User: The target is a YCII-related domain-containing protein from Alphaproteobacteria.

Target sequence: MGVIPEGHTLFVVDIEYVVPFEQIEPVLEPHMAFVKQGYADGHFLCSGPKNPRTGGIVIAIGETLAAIEALMAEDPFVSAGVVKVQITEFAASNRHPVLV

Starting minibinder sequence: SESDRLRRHVRFLRGAIARIKALLRKVAKQIKEEGDKKELARLKEMQAKYKGILRRLQEDLGEAKRQLAEAEEEEAR

The two are predicted to dock like this:
Amino acid sequence: MGVIPEGHTLFVVDIEYVVPFEQIEPVLEPHMAFVKQGYADGHFLCSGPKNPRTGGIVIAIGETLAAIEALMAEDPFVSAGVVKVQITEFAASNRHPVLV
Amino acid sequence: SESDRLRRHVRFLRGAIARIKALLRKVAKQIKEEGDKKELARLKEMQAKYKGILRRLQEDLGEAKRQLAEAEEEEAR
């Protein structure tokens, strides 16, 4: 079974901070716990802060947009109202051999 | 098999629906208890988003069930 299972596509989860970082900081630990679980459950391929650090990007693995939207709704950043999230689905038609 | 994949997908969608419904119950309670107008507006926007996600998940589930039935019929021939 490959890194991207049959029937799954990729999703760019674009996370934008909508408050100063001082209001992000208290939610960081719960957010990172959510991210850790997402990797453990096989939902995330890679993620990290943007440069400049206006938010972050998560590359998620899933079968439908609604499923990834439901997953991200559990992110403490989202429930705390400190980010806006845009999710774009794309096909990994061209990919590095290590992702096979 | 295709039917095995679709059964896993149906199970995943049912779990996602259950989780979004739980989030909706939590947001509904928060809305009832919130007195600040700015925070109330944010919670109502979140509720509307979650209702939209729920509707789309239910549509995805219906389609997955139809595809599963077709796969099961084809595999039985």
């Amino acid at each position: 079974m490959g890194v991207i299972p049959e029937g799954h596509t990729l999703f760019v989860v674009d996370i934008e901070y909508v408050v100063p970082f001082e209001q992000i900081e208290p939610v960081l630990e719960p957010h990172m716990a959510f991210v850790k679980q997402g990797y453990a459950d096989g939902h995330f391929l890679c993620s990290g802060p943007k440069n400049p650090r206006t938010g972050g990007i998560v590359i998620a693995i899933g079968e439908t947009l609604a499923a990834i939207e439901a997953l991200m709704a559990e992110d403490p950043f989202v429930s705390a109202g400190v980010v806006k999230v845009q999710i774009t689905e794309f096909a990994a038609s061209n990919r590095h051999p290590v992702l096979v | 098999s295709e039917s095995d994949r679709l059964r896993r997908h149906v199970r995943f969608l049912r779990g996602a629906i259950a989780r979004i419904k739980a989030l909706l119950r939590k947001v509904a309670k928060q809305i009832k208890e919130e007195g600040d107008k700015k925070e109330l507006a944010r919670l109502k926007e979140m509720q509307a988003k979650y209702k939209g996600i729920l509707r789309r998940l239910q549509e995805d589930l219906g389609e997955a069930k139809r595809q599963l039935a077709e796969a099961e019929e084809e595999e039985a021939r």

All structures here are computed, and the effects on binding are estimates that no experiment has tested.

In the first trial, is the binder replacement Arg56Phe a gain or a loss for binding?

Advisor: A large predicted loss. Arg56, on the binder's second helix, forms a salt bridge with target Glu69. Phenylalanine has no charge to pair with that carboxylate, and the variant cannot be placed reliably on the target, which suggests the bridge matters. The starting sequence remains the working design.

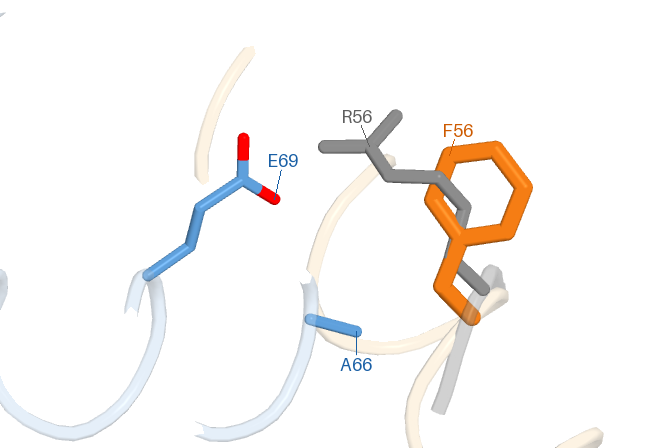
Arg56Phe near target Ala66 and Glu69, with the old side chain in gray, the new one in orange and target residues in blue. Each close-up shows one of several predicted models, with close polar atoms joined by dashes; the discussion ignores those that don't recur across predictions.

User: Evaluate Arg19Ala: better binder, worse binder, or equivalent?

Advisor: A worse binder, by prediction. Arg19, on the first helix, pairs with target Glu74. Alanine is short and neutral, so it cannot make that salt bridge, which may be why the modeled binding arrangement becomes uncertain.

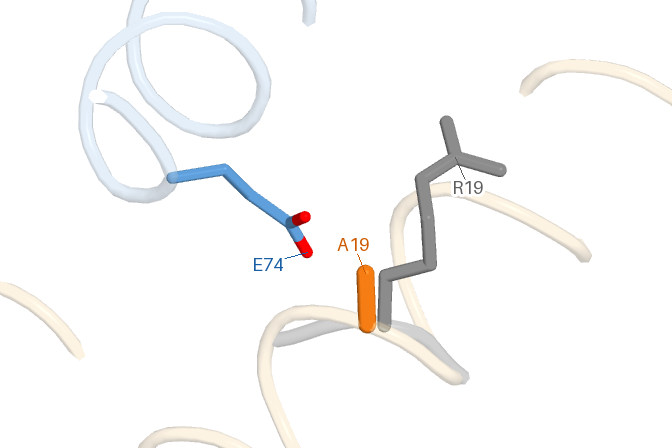
Arg19Ala beside target Glu74.

User: Would the Asp60Leu variant bind less well than the working design?

Advisor: Yes, it is expected to bind less well. Asp60, on the second helix, rests against target Thr64 and hydrogen-bonds to it. Leucine's side chain cannot form that bond, and no dependable complex emerges, so this spot probably needs a polar group.

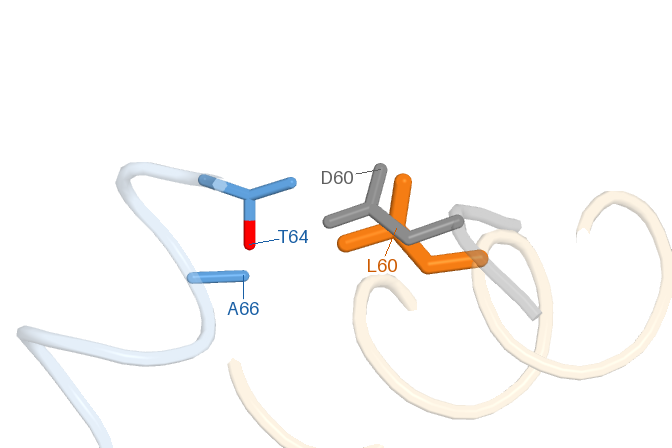
Asp60Leu with target Thr64 and Ala66.

User: Does Ile20Met do anything to binding at all?

Advisor: Yes, it strengthens predicted binding, and Met20 joins the working design. Ile20, on the first helix, only grazes target Ala70 and Ala73, whereas methionine settles against Ala70. Its longer, flexible side chain likely reaches this small nonpolar residue more easily than branched isoleucine does.

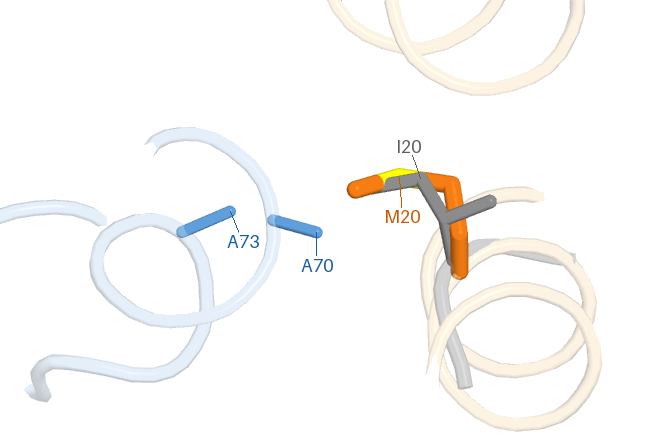
Ile20Met with target Ala70 and Ala73.

User: In your view, is Leu57Arg a gain or a loss?

Advisor: Seemingly a heavy loss, going by the prediction. Leu57, on the second helix, lies against target Ala66. With arginine, the binder finds no convincing placement, plausibly because a long, charged side chain fits poorly into a close nonpolar contact.

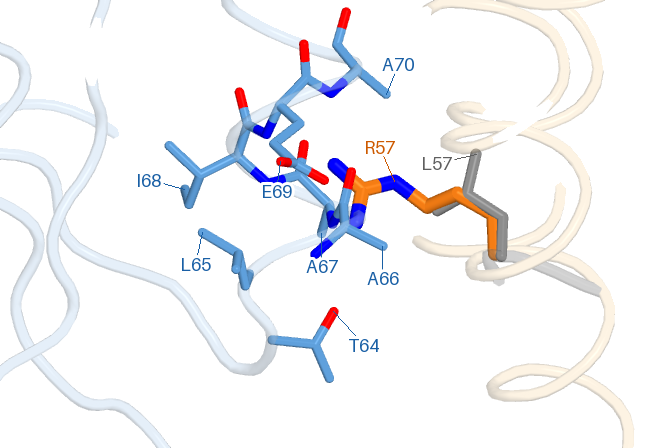
Leu57Arg overlaid on the earlier design's pose, with target residues Thr64 through Ala70.

User: Is the Met20Asp variant a better binder, a worse one, or equivalent?

Advisor: A far worse binder in the model. Met20 covers target Ala70, while the aspartate variant has no well-defined position on the target. Aspartate probably lacks the reach, and its charge would be costly to shield from water against an alanine.

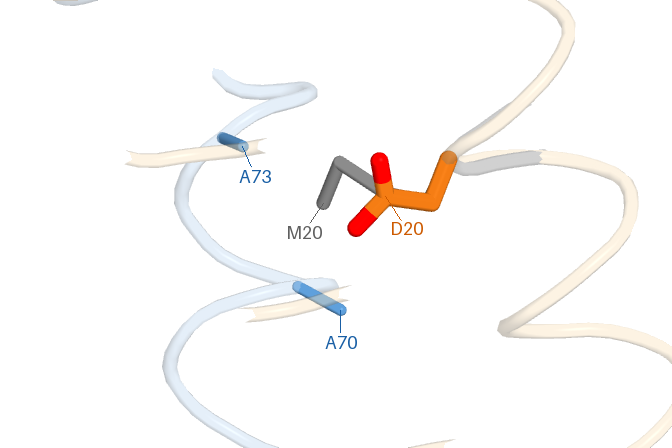
Met20Asp superimposed on the earlier design's pose, with target Ala70 and Ala73.

User: Would Phe12Val make the working design bind less well?

Advisor: No, it should bind about as well, by prediction, and is not carried forward. Phe12, on the first helix, touches target His43 and Ala67, while valine makes no lasting contact. Elsewhere, binder Leu57 picks up Ala67, and binder Arg19 loses its packing against target Glu74. The aromatic ring appears dispensable.

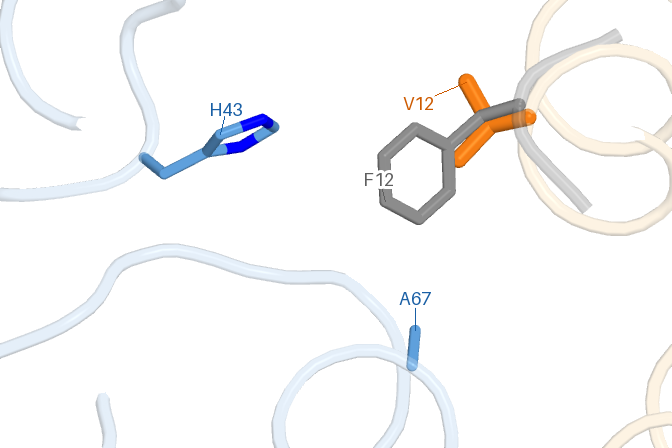
Phe12Val with target His43 and Ala67.

User: Does His9Lys have any effect on binding?

Advisor: Yes, it greatly strengthens computed binding, so the working design takes Lys9. His9, on the first helix, touches target Glu63 and hydrogen-bonds to it. Lysine keeps the contact without the bond. Binder Arg42 gains a hydrogen bond to the backbone of target Ser79, Leu57 takes over target Ala67 from Phe12, and Arg19 loses its packing against target Glu74. A positive charge near Glu63 may help, though no salt bridge from Lys9 appears, and the shifts elsewhere may also contribute.

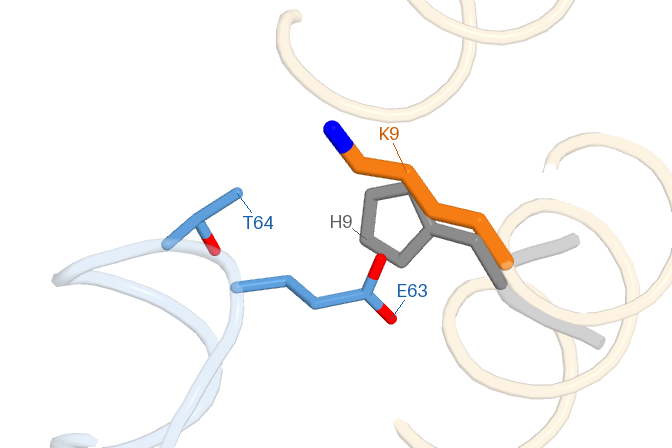
His9Lys with target Glu63 and Thr64.

User: Would you call Arg56Trp a gain or a loss?

Advisor: A loss, as modeled. Tryptophan leans on target Leu65 and Ala66 but gives up the salt bridge to Glu69. Both aromatic replacements fare worse than arginine, suggesting that added nonpolar surface does not make up for this charge pair.

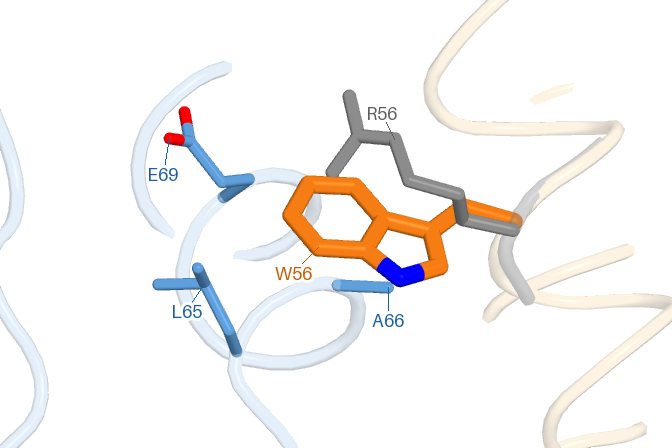
Arg56Trp with target Leu65, Ala66 and Glu69.

User: Evaluate Lys9Glu: better, worse, or equivalent?

Advisor: A far worse predicted binder. Glutamate still touches target Glu63, but now two negative charges sit together and likely repel. Binder Arg42 also loses its hydrogen bond to target Ser79, although Phe12 regains target Ala67.

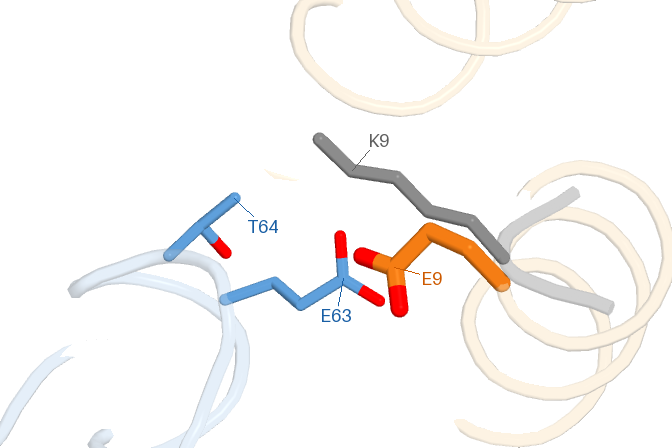
Lys9Glu with target Glu63 and Thr64.

User: Would the Lys9Arg variant bind less well than the working design?

Advisor: Yes, much less well, according to the prediction. Arginine keeps the contact with target Glu63, adds a salt bridge to it and hydrogen-bonds to the backbone of target Gly7. Binder Phe12 regains target Ala67, and binder Glu2 no longer sits near the like charge of target Glu6. Binder Arg5 does lose its own bridge to Glu63, but these mostly favorable changes do not explain so large a drop.

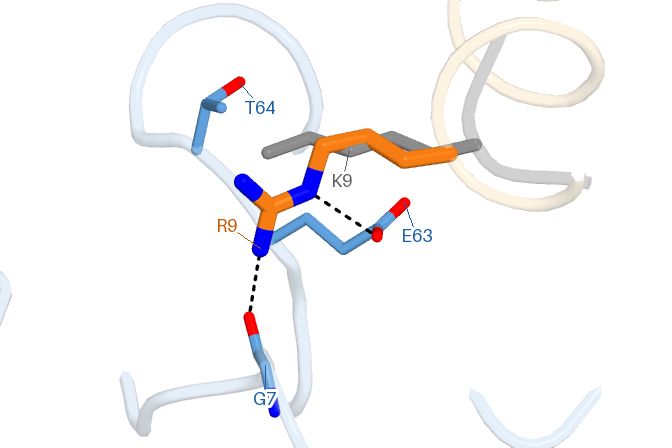
Lys9Arg with target Gly7, Glu63 and Thr64.

User: Does Arg42Trp change binding at all?

Advisor: Yes, it weakens modeled binding. Arg42, on the second helix, touches target Gly81 and hydrogen-bonds to the backbone of Ser79. Tryptophan lies against both residues without making that bond, so the flexible hydrogen-bond donor seems more useful here than a broad ring.

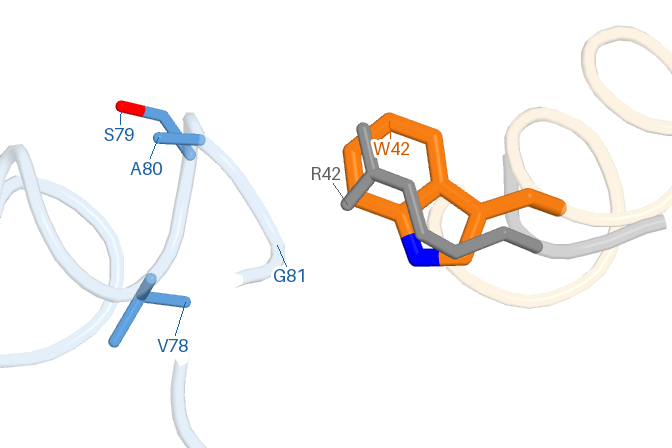
Arg42Trp with target Val78, Ser79, Ala80 and Gly81.

User: Is Phe12Asn a gain or a loss for binding?

Advisor: A predicted gain, and Asn12 enters the working design. Phenylalanine's contact with target His43 gives way to a hydrogen bond from asparagine to target Glu63, while binder Arg5 loses its salt bridge to that residue. Since valine made little difference in an earlier working design, the benefit probably comes from the new bond rather than simply from removing the ring.

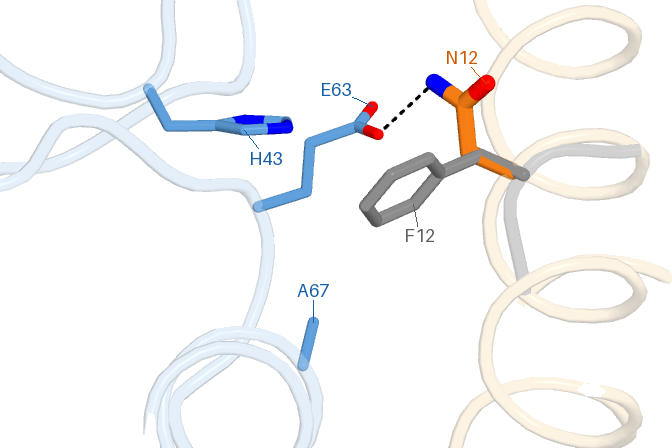
Phe12Asn with target His43, Glu63 and Ala67.

User: How does Lys9Asn rate: better binder, worse binder, or equivalent?

Advisor: A much worse binder, as computed. Asparagine keeps the contact with target Glu63 and adds a hydrogen bond to it, like the one histidine made. Lysine's length and charge together may matter more than such a bond.

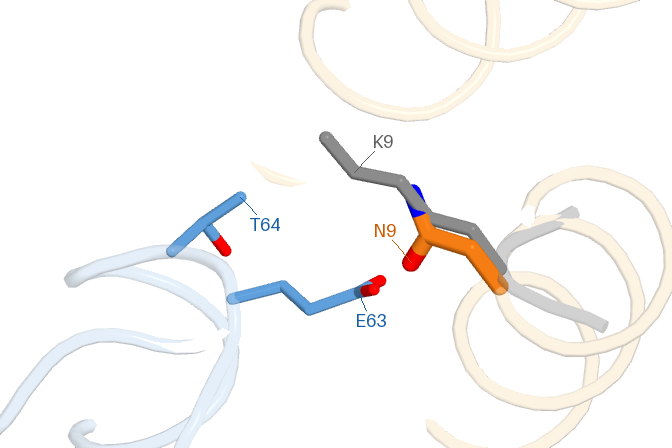
Lys9Asn with target Glu63 and Thr64.

User: Would the Gln30Glu variant bind the target less well?

Advisor: No, it is expected to bind about as well, and the working design keeps Gln30. Neither side chain at this first-helix position stays in contact with the target, which likely explains why the added charge matters so little.

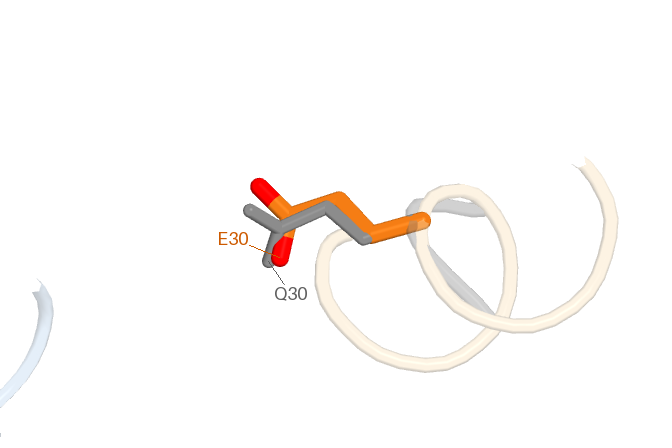
Gln30Glu, with no target residue near enough to be drawn.

User: Does Lys9Leu do anything to binding?

Advisor: Yes, it weakens predicted binding. Like lysine, leucine rests against target Glu63, but it offers no opposite charge, and binder Asn12 loses its hydrogen bond to that glutamate. Nonpolar contact alone seems insufficient here.

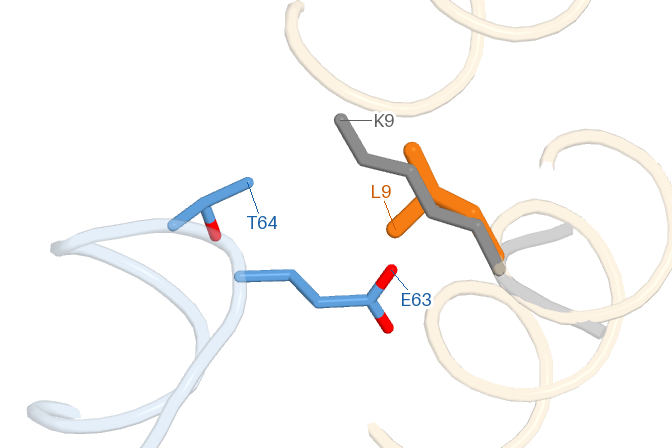
Lys9Leu with target Glu63 and Thr64.

User: Which design is best overall?

Advisor: The one carrying His9Lys, Phe12Asn and Ile20Met. It is predicted to bind far better than the start, and its interface is modeled with confidence.

Final sequence: SESDRLRRKVRNLRGAIARMKALLRKVAKQIKEEGDKKELARLKEMQAKYKGILRRLQEDLGEAKRQLAEAEEEEAR

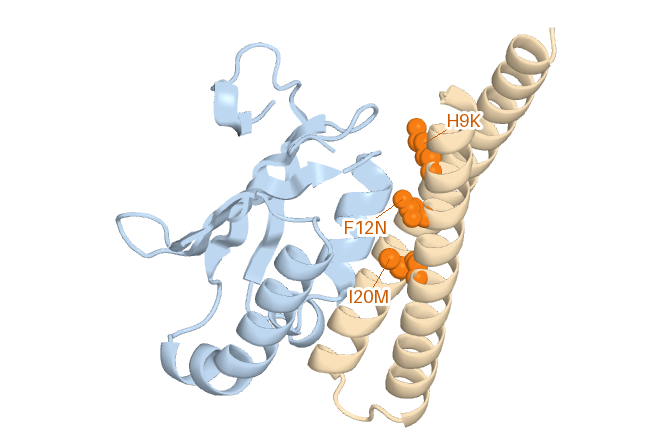
The whole final complex, with the target in pale blue, the binder in pale orange and the side chains that differ from the start as orange spheres.

User: What does this target want from a binder?

Advisor: The predictions favor nonpolar side chains over the target's alanine-rich helix: binder Leu57 on Ala66 and Ala67, and Met20 on Ala70. Binder Ile53 also meets target Glu69 and Ala70, and Leu23 and Tyr50 meet Ala73, though no trial varies those positions.

Around that patch, they favor polar partners: binder Arg56 and Arg19 for target Glu69 and Glu74 respectively, Asp60 for Thr64, and Arg42 for the Ser79 backbone. Beside target Glu63, they prefer lysine at binder position 9 and a small hydrogen-bonding asparagine at position 12.

They disfavor putting charge into the nonpolar patch at positions 20 and 57, trading the polar contacts at 19, 42, 56 and 60 for nonpolar side chains, and replacing Lys9 with any alternative tried, even the similarly charged arginine.